# Reshaping a minibinder against a Flavobacterium protein

The surface covered by our binder was a patch of helices and loops, with hydrophobic side chains flanked by charged ones. It belonged to an aspartate/homoserine dehydrogenase NAD-binding domain-containing protein from Flavobacterium, and the 78-residue minibinder lay across it with two helices.

Target sequence: MNNRINIVLFGIGNVGSALINKVLKERKGLALDNKIDLRFPVITNSSVAFFEKEGVNFSWEANFIQFGIPFKMEDVVQYLHANNISNLIAVDASGDDSLPLDYTKLLKSGFNVVSVNKNATGLPASFKDEVKLAASVHGLEALFLGAPKDSRGEIVQKLFEALVEIAEKQKKIAA

Starting binder: SEELEKELEEIFMALARIYDAIKDAMQIVKEEMDKLPPDSEEYKRLAEIKSELDSIKDRVKSLAIFVFKLFKEVKRRR

Computed backbone of the complex, before any changes:
Amino acid sequence: MNNRINIVLFGIGNVGSALINKVLKERKGLALDNKIDLRFPVITNSSVAFFEKEGVNFSWEANFIQFGIPFKMEDVVQYLHANNISNLIAVDASGDDSLPLDYTKLLKSGFNVVSVNKNATGLPASFKDEVKLAASVHGLEALFLGAPKDSRGEIVQKLFEALVEIAEKQKKIAA
Amino acid sequence: SEELEKELEEIFMALARIYDAIKDAMQIVKEEMDKLPPDSEEYKRLAEIKSELDSIKDRVKSLAIFVFKLFKEVKRRR
Repeated sequence: MNNRINIVLFGIGNVGSALINKVLKERKGLALDNKIDLRFPVITNSSVAFFEKEGVNFSWEANFIQFGIPFKMEDVVQYLHANNISNLIAVDASGDDSLPLDYTKLLKSGFNVVSVNKNATGLPASFKDEVKLAASVHGLEALFLGAPKDSRGEIVQKLFEALVEIAEKQKKIAA
Repeated sequence: SEELEKELEEIFMALARIYDAIKDAMQIVKEEMDKLPPDSEEYKRLAEIKSELDSIKDRVKSLAIFVFKLFKEVKRRR
């Protein structure tokens, strides 16, 4: 039985879209080799979210355009709770300068947090330390990834590896 | 200066914590509203409180971002 990990993706620009497509492409291999099932029940841009409790498929771009709706952060959390969706990772692949202010709340709500948001890189060390402490207190991960010189491909690869690593840790805990 | 950078960091951290506290208060209000009939007087009063908290939350967020941008600018010049 595969361990399902549910990703909420903030930002479907170059990095976010490449991540979705990489995960979809690698899904069969992850199931066979790692017994891991990565899904995107929520994907967003700055104002619109697409919700699909079984996770997006290769038609996700068309579905986002056709079925995306305005959202607030509380809508995301409420949707996941209402549909009993657990084993959560929030991926911040946006350029939103305010989204990092929500990382602690996401952690308190049961999300691991993985960020490649360049605005998060410049945050004060004390802020990042408080986010990491909140993750530790809740038995979750808070990862700030990416270097200024990383290519898009390098960032997407680091993200993918981090998602698999979190999923492997979650699988061991459940076993 | 290094002293200004530290002061801006402290202001930013205070604003970030205020932002978190407002979100916590809004969650409590929502949970109490969920227990009430939507047409009740108590529900309507709590909805007003939540609306005011949401407005304050947005203003604190904007100020936190403004201070963060100043912090980054001061740090960059060092």

All structures and binding effects here came from computation, not measurement. Each candidate was made from the running best, initially the starting binder, and compared with it. Substitutions always refer to the binder.

## 1. Phe12Leu and Gln27Glu

For Phe12Leu with Gln27Glu, the predicted binding verdict was unfavorable. On the binder's first helix, Phe12 had nestled among target Leu101, Leu123, Pro124 and Phe127; the smaller leucine reached only Pro124. Glu27 gained a salt bridge to target Lys105, apparently too little to offset the lost hydrophobic packing.

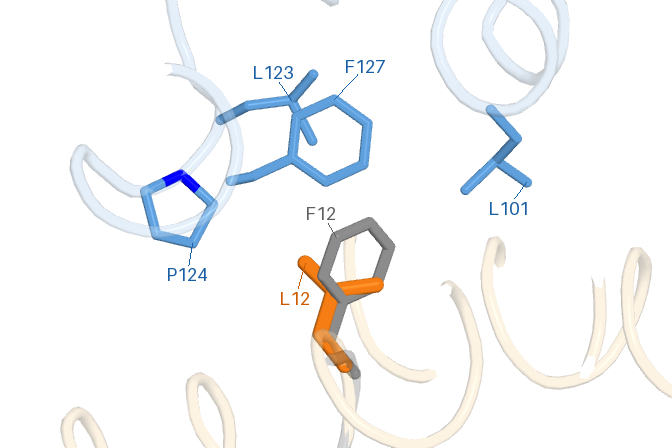
Phe12Leu, with the old side chain gray, the new one orange, and target Leu101, Leu123, Pro124 and Phe127 blue. In every panel, a dashed line is a polar contact in that particular model; the text goes by what most predictions agree on, which may be fewer bonds.

## 2. Ala16Arg and Arg59Ile

The Ala16Arg, Arg59Ile candidate was expected to bind far more weakly than the running best. Arg16 kept alanine's contact with target Phe127 and added a salt bridge to target Glu130, while position 59 remained uninvolved. Those contacts did not explain the drop; perhaps a long, charged side chain fitted poorly against the aromatic ring.

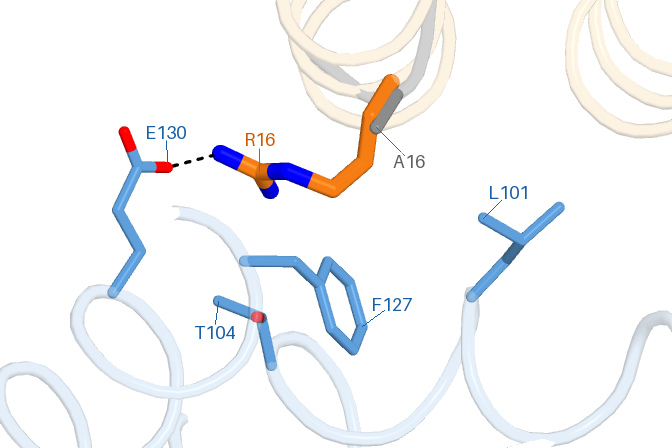
Ala16Arg beside target Leu101, Thr104, Phe127 and Glu130.

## 3. Phe12Tyr and Ser55Thr

Following Phe12Tyr and Ser55Thr, the target was predicted to be bound about as well as before. Tyrosine preserved the ring and its hydrophobic partners, and neither residue at position 55 engaged the target consistently. The starting binder stayed in place.

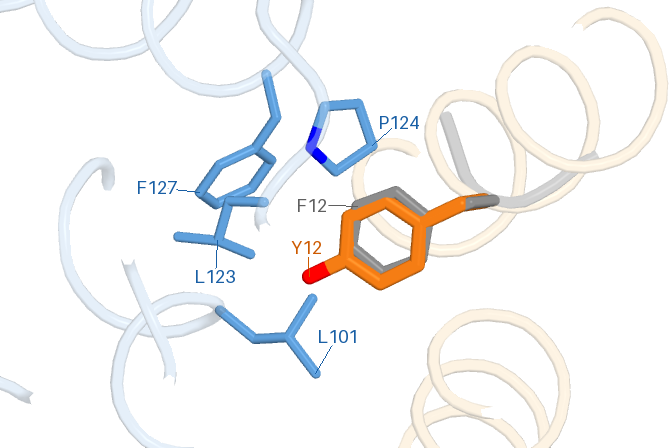
Phe12Tyr among target Leu101, Leu123, Pro124 and Phe127.

## 4. Ile65Ala and Phe68Leu

Set against the running best, Ile65Ala with Phe68Leu came out worse in the prediction. On the second helix, Ile65 had covered target Asp97, Ser98 and Leu101, whereas alanine merely grazed Asp97. Phe68 had spanned target Gly122, Leu123 and Pro124, whereas leucine kept only Leu123. Binder Lys69 also lost its salt bridge to target Asp97. Shrinking either side chain could have been costly.

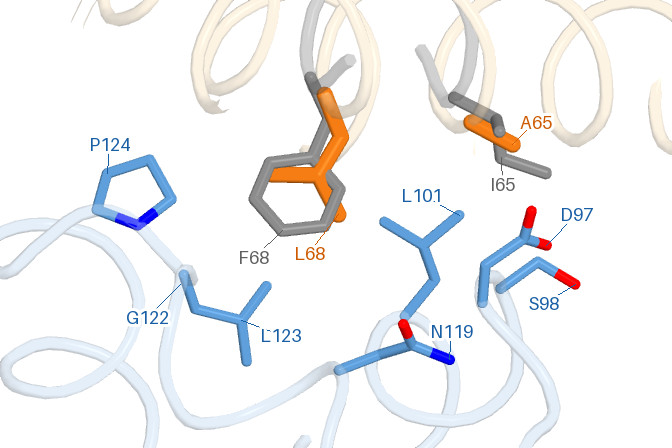
Ile65Ala and Phe68Leu near target Asp97, Ser98, Leu101, Gly122, Leu123 and Pro124.

## 5. Lys30Glu and Phe71Tyr

With Lys30Glu and Phe71Tyr, modelled affinity seemed about the same. Tyr71 rested on target Pro124 as phenylalanine had, and position 30 gave up only a glancing touch with target Gln78. Neither substitution was kept.

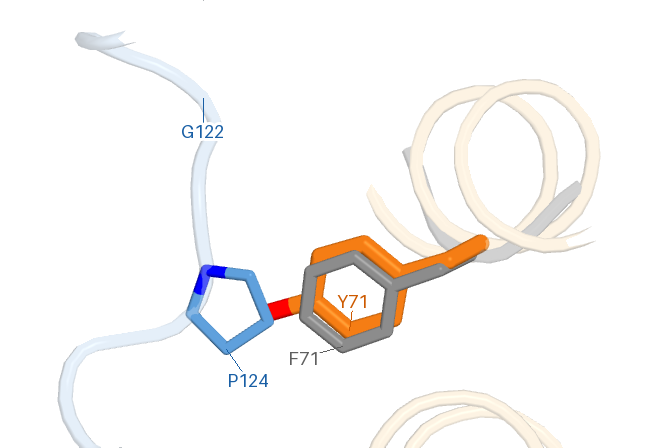
Phe71Tyr beside target Gly122 and Pro124.

## 6. Met13Phe and Lys61Arg

In terms of predicted binding, Met13Phe with Lys61Arg was a large step backward. Flexible Met13 had lain along target Ser126, Phe127 and Glu130; the stiffer phenylalanine lost Ser126. Arg61 still met target Ser98, while binder Lys23 lost its hydrogen bond to the backbone of target Leu101. A shape mismatch at position 13 was plausible, though not isolated.

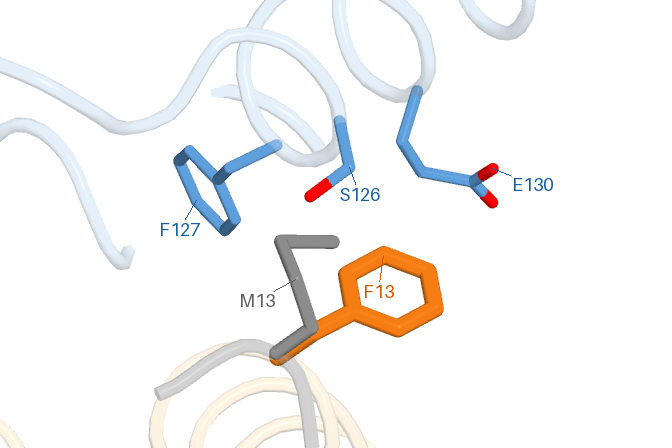
Met13Phe against target Ser126, Phe127 and Glu130.

## 7. Lys61Asp and Phe71Arg

The computed verdict on Lys61Asp with Phe71Arg was strongly unfavorable. Previously, Lys61 had leaned on target Ser98 and Phe71 on target Pro124. This candidate could not be placed reliably, so its contacts were unknown. Losing lysine's long chain, reversing its charge or removing the ring might each have contributed.

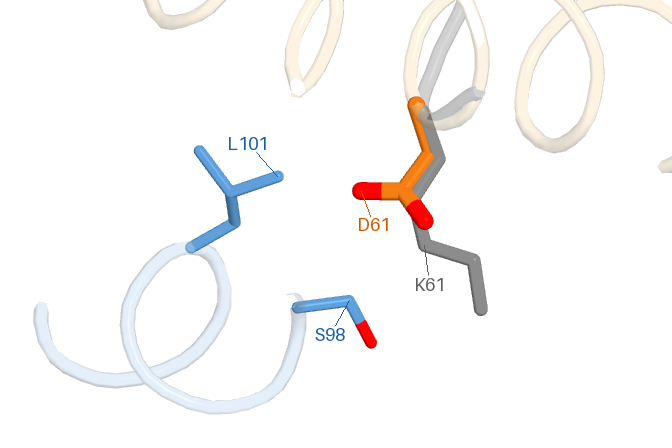
Lys61Asp laid onto the earlier design's pose, near target Ser98 and Leu101.

## 8. Phe12Tyr and Ile65Val

The Phe12Tyr, Ile65Val candidate was expected to bind more tightly, and it became the running best. Tyr12 kept its target partners except Leu123. Val65 retained target Asp97 and Ser98 but released Leu101, which binder Ala64 now touched. Binder Glu9 gained a hydrogen bond to target Ser126's backbone, and binder Lys72 a salt bridge to target Asp97. Tyrosine's earlier neutral showing hinted that valine helped the helices settle, but valine was never tried alone.

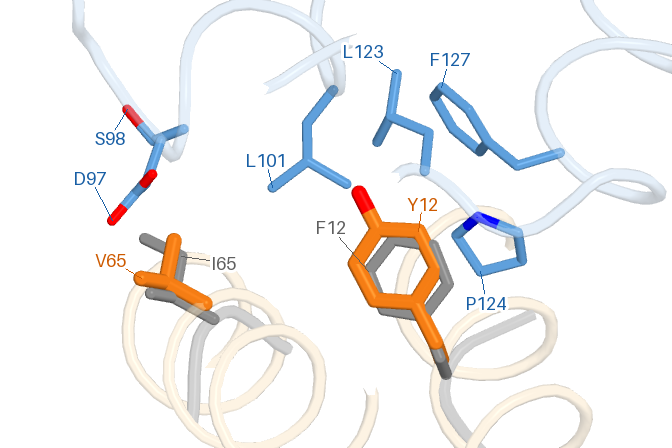
Phe12Tyr and Ile65Val with target Asp97, Ser98, Leu101, Leu123, Pro124 and Phe127.

## 9. Met13Phe and Asp20Leu

After Met13Phe and Asp20Leu, the target was predicted to be held far less well. Leu20 turned a faint contact with target Thr104 into packing, but Phe13 again lost target Ser126, and binder Lys23 again lost its hydrogen bond. This repeat with a different companion strengthened the suspicion against phenylalanine here.

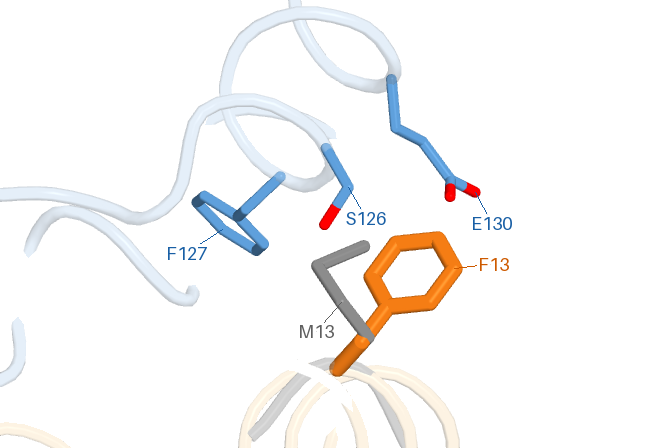
Met13Phe beside target Ser126, Phe127 and Glu130.

## 10. Lys61Phe and Phe68Ser

Compared with the running best, Lys61Phe with Phe68Ser was computed to be far worse. Lys61 had touched target Ser98, and Phe68 had covered target Asn119, Gly122, Leu123 and Pro124. No trustworthy arrangement emerged for the new complex. Small, polar serine probably could not replace that broad ring, although the new bulk at position 61 might also have interfered.

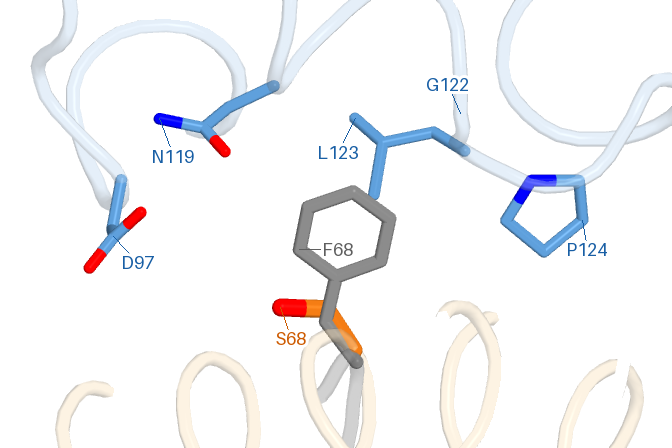
Phe68Ser near target Asp97, Asn119, Gly122, Leu123 and Pro124.

## 11. Asp20Thr and Lys69His

With Asp20Thr and Lys69His, predicted affinity appeared higher, and both were carried forward. His69 replaced lysine's salt bridge to target Asp97 with a hydrogen bond and packing. Thr20, like aspartate, only brushed the target. Elsewhere, binder Lys23 and Gln27 engaged target Lys105, and binder Arg17 added packing against target Glu130, although other contacts disappeared. The gain may have reflected a better overall seating.

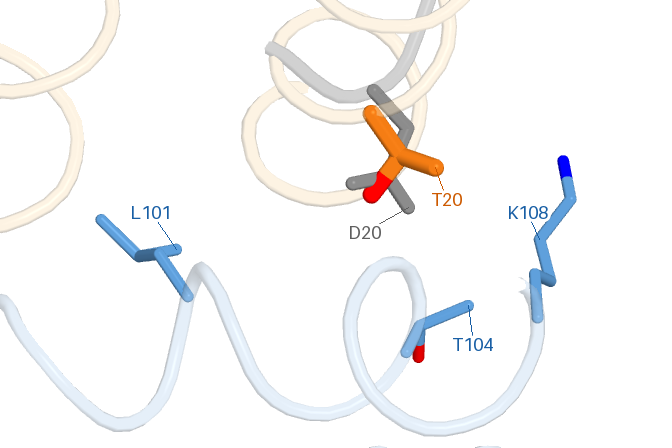
Asp20Thr near target Leu101, Thr104 and Lys108.

## 12. Lys30Arg and Lys50His

For modelled binding, Lys30Arg with Lys50His was neither a gain nor a loss. Neither lysine had a lasting target contact in the running best. Arg30 found none either, and His50's new hydrogen bond to target Glu74 brought no evident benefit. The pair was set aside.

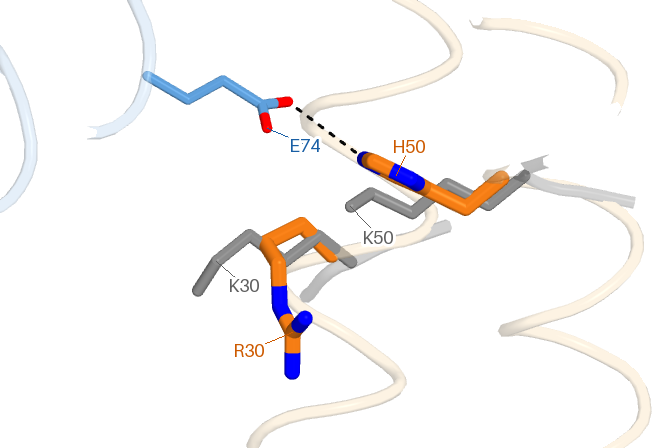
Lys50His and Lys30Arg, shown with target Glu74.

## 13. Glu9Asp and Asp24Tyr

For Glu9Asp with Asp24Tyr, the predicted verdict was unfavorable. The shorter Asp9 still met target Pro124 and Ser126 but lost the hydrogen bond to that serine's backbone. Tyr24 lay against target Lys105 and Lys108, where aspartate had formed salt bridges. Reduced reach, lost charge pairing or both could have been responsible.

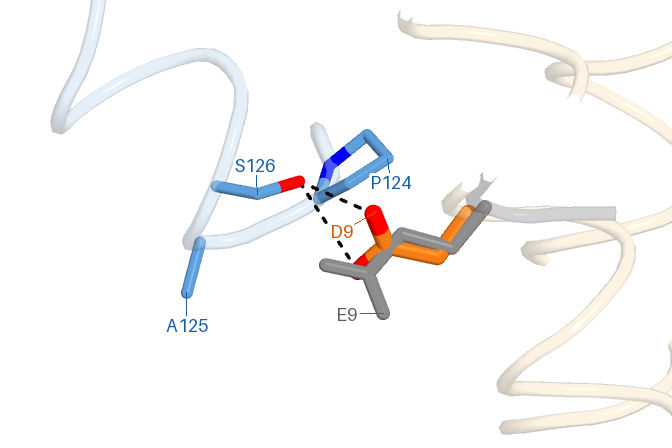
Glu9Asp beside target Pro124, Ala125 and Ser126.

## 14. Arg17Gln and His69Met

The Arg17Gln, His69Met candidate was expected to bind more weakly. Neutral Gln17 offered target Glu130 a hydrogen bond in place of arginine's salt bridge and packing. Met69 lost histidine's hold on target Asp97. Both acidic residues thus seemed to have been left with poorer partners.

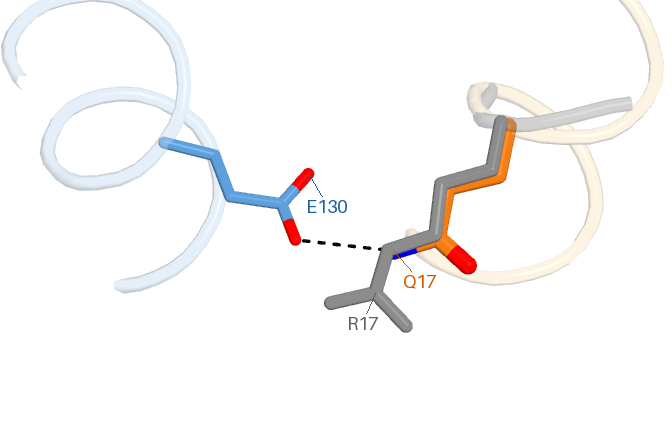
Arg17Gln beside target Glu130.

## 15. Lys23Ser and Lys61Leu

Following Lys23Ser and Lys61Leu, predicted binding was worse. Leu61 preserved lysine's contacts with target Ser98 and Leu101, but the short Ser23 lost both the salt bridge to target Asp102 and the packing against target Lys105. Binder Asp24 and Gln27 also lost their bonds to that lysine. The contacts pointed toward position 23, without clearing position 61.

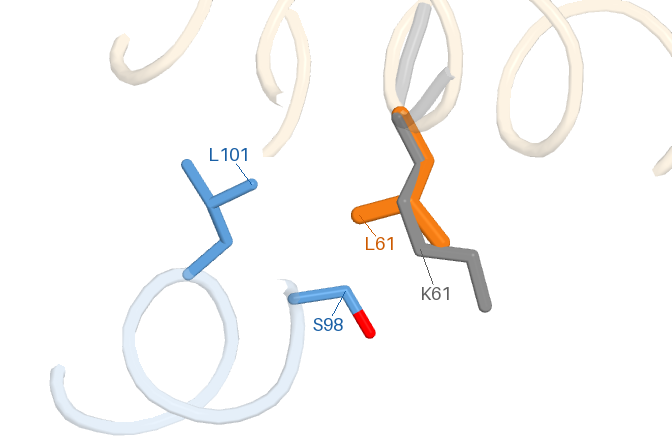
Lys61Leu against target Ser98 and Leu101.

## 16. Tyr12Phe and Arg17Gly

Against the running best, Tyr12Phe with Arg17Gly was computed to be worse. Phe12 kept the same hydrophobic partners as tyrosine, whereas Gly17 abandoned target Glu130. Glycine also tends to destabilize helices, making position 17 the likelier cause.

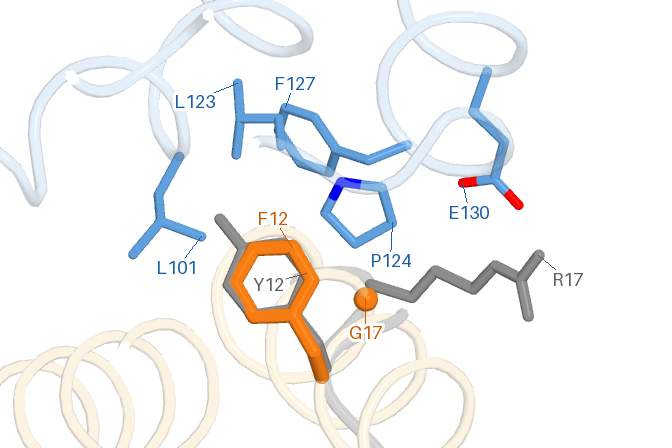
Tyr12Phe and Arg17Gly with target Leu101, Leu123, Pro124, Phe127 and Glu130.

## What the predictions favored

The overall best was candidate 11, carrying Phe12Tyr, Asp20Thr, Ile65Val and Lys69His. It was predicted to bind better than the start, with a confidently modelled interface.

Final binder: SEELEKELEEIYMALARIYTAIKDAMQIVKEEMDKLPPDSEEYKRLAEIKSELDSIKDRVKSLAVFVFHLFKEVKRRR

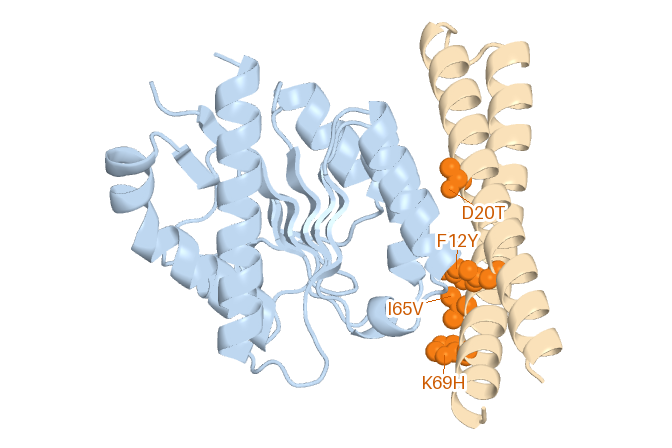
The final complex, with the target pale blue, the binder pale orange, and side chains that differ from the start as orange spheres.

Because substitutions came in pairs, the lessons for individual positions remained inferences. Over target Leu101, Leu123, Pro124 and Phe127, the predictions favored aromatic rings at binder positions 12, 68 and 71, flexible methionine at 13 and small alanine at 16. Nearby, they favored valine at binder position 65 and lysine at 61, where every replacement belonged to a losing candidate.

Around that core, they favored polar partners with enough reach: binder Glu9 for target Ser126, binder Arg17 for target Glu130, binder Lys23 for target Asp102, binder Asp24 for target Lys105 and Lys108, and binder His69 for target Asp97. Threonine was accommodated at binder position 20.

The changes to avoid, by these predictions, were shrinking the rings, crowding positions 13 and 16, and stripping the charges from positions 17, 23 and 24. A new salt bridge did not rescue any candidate that made such a change.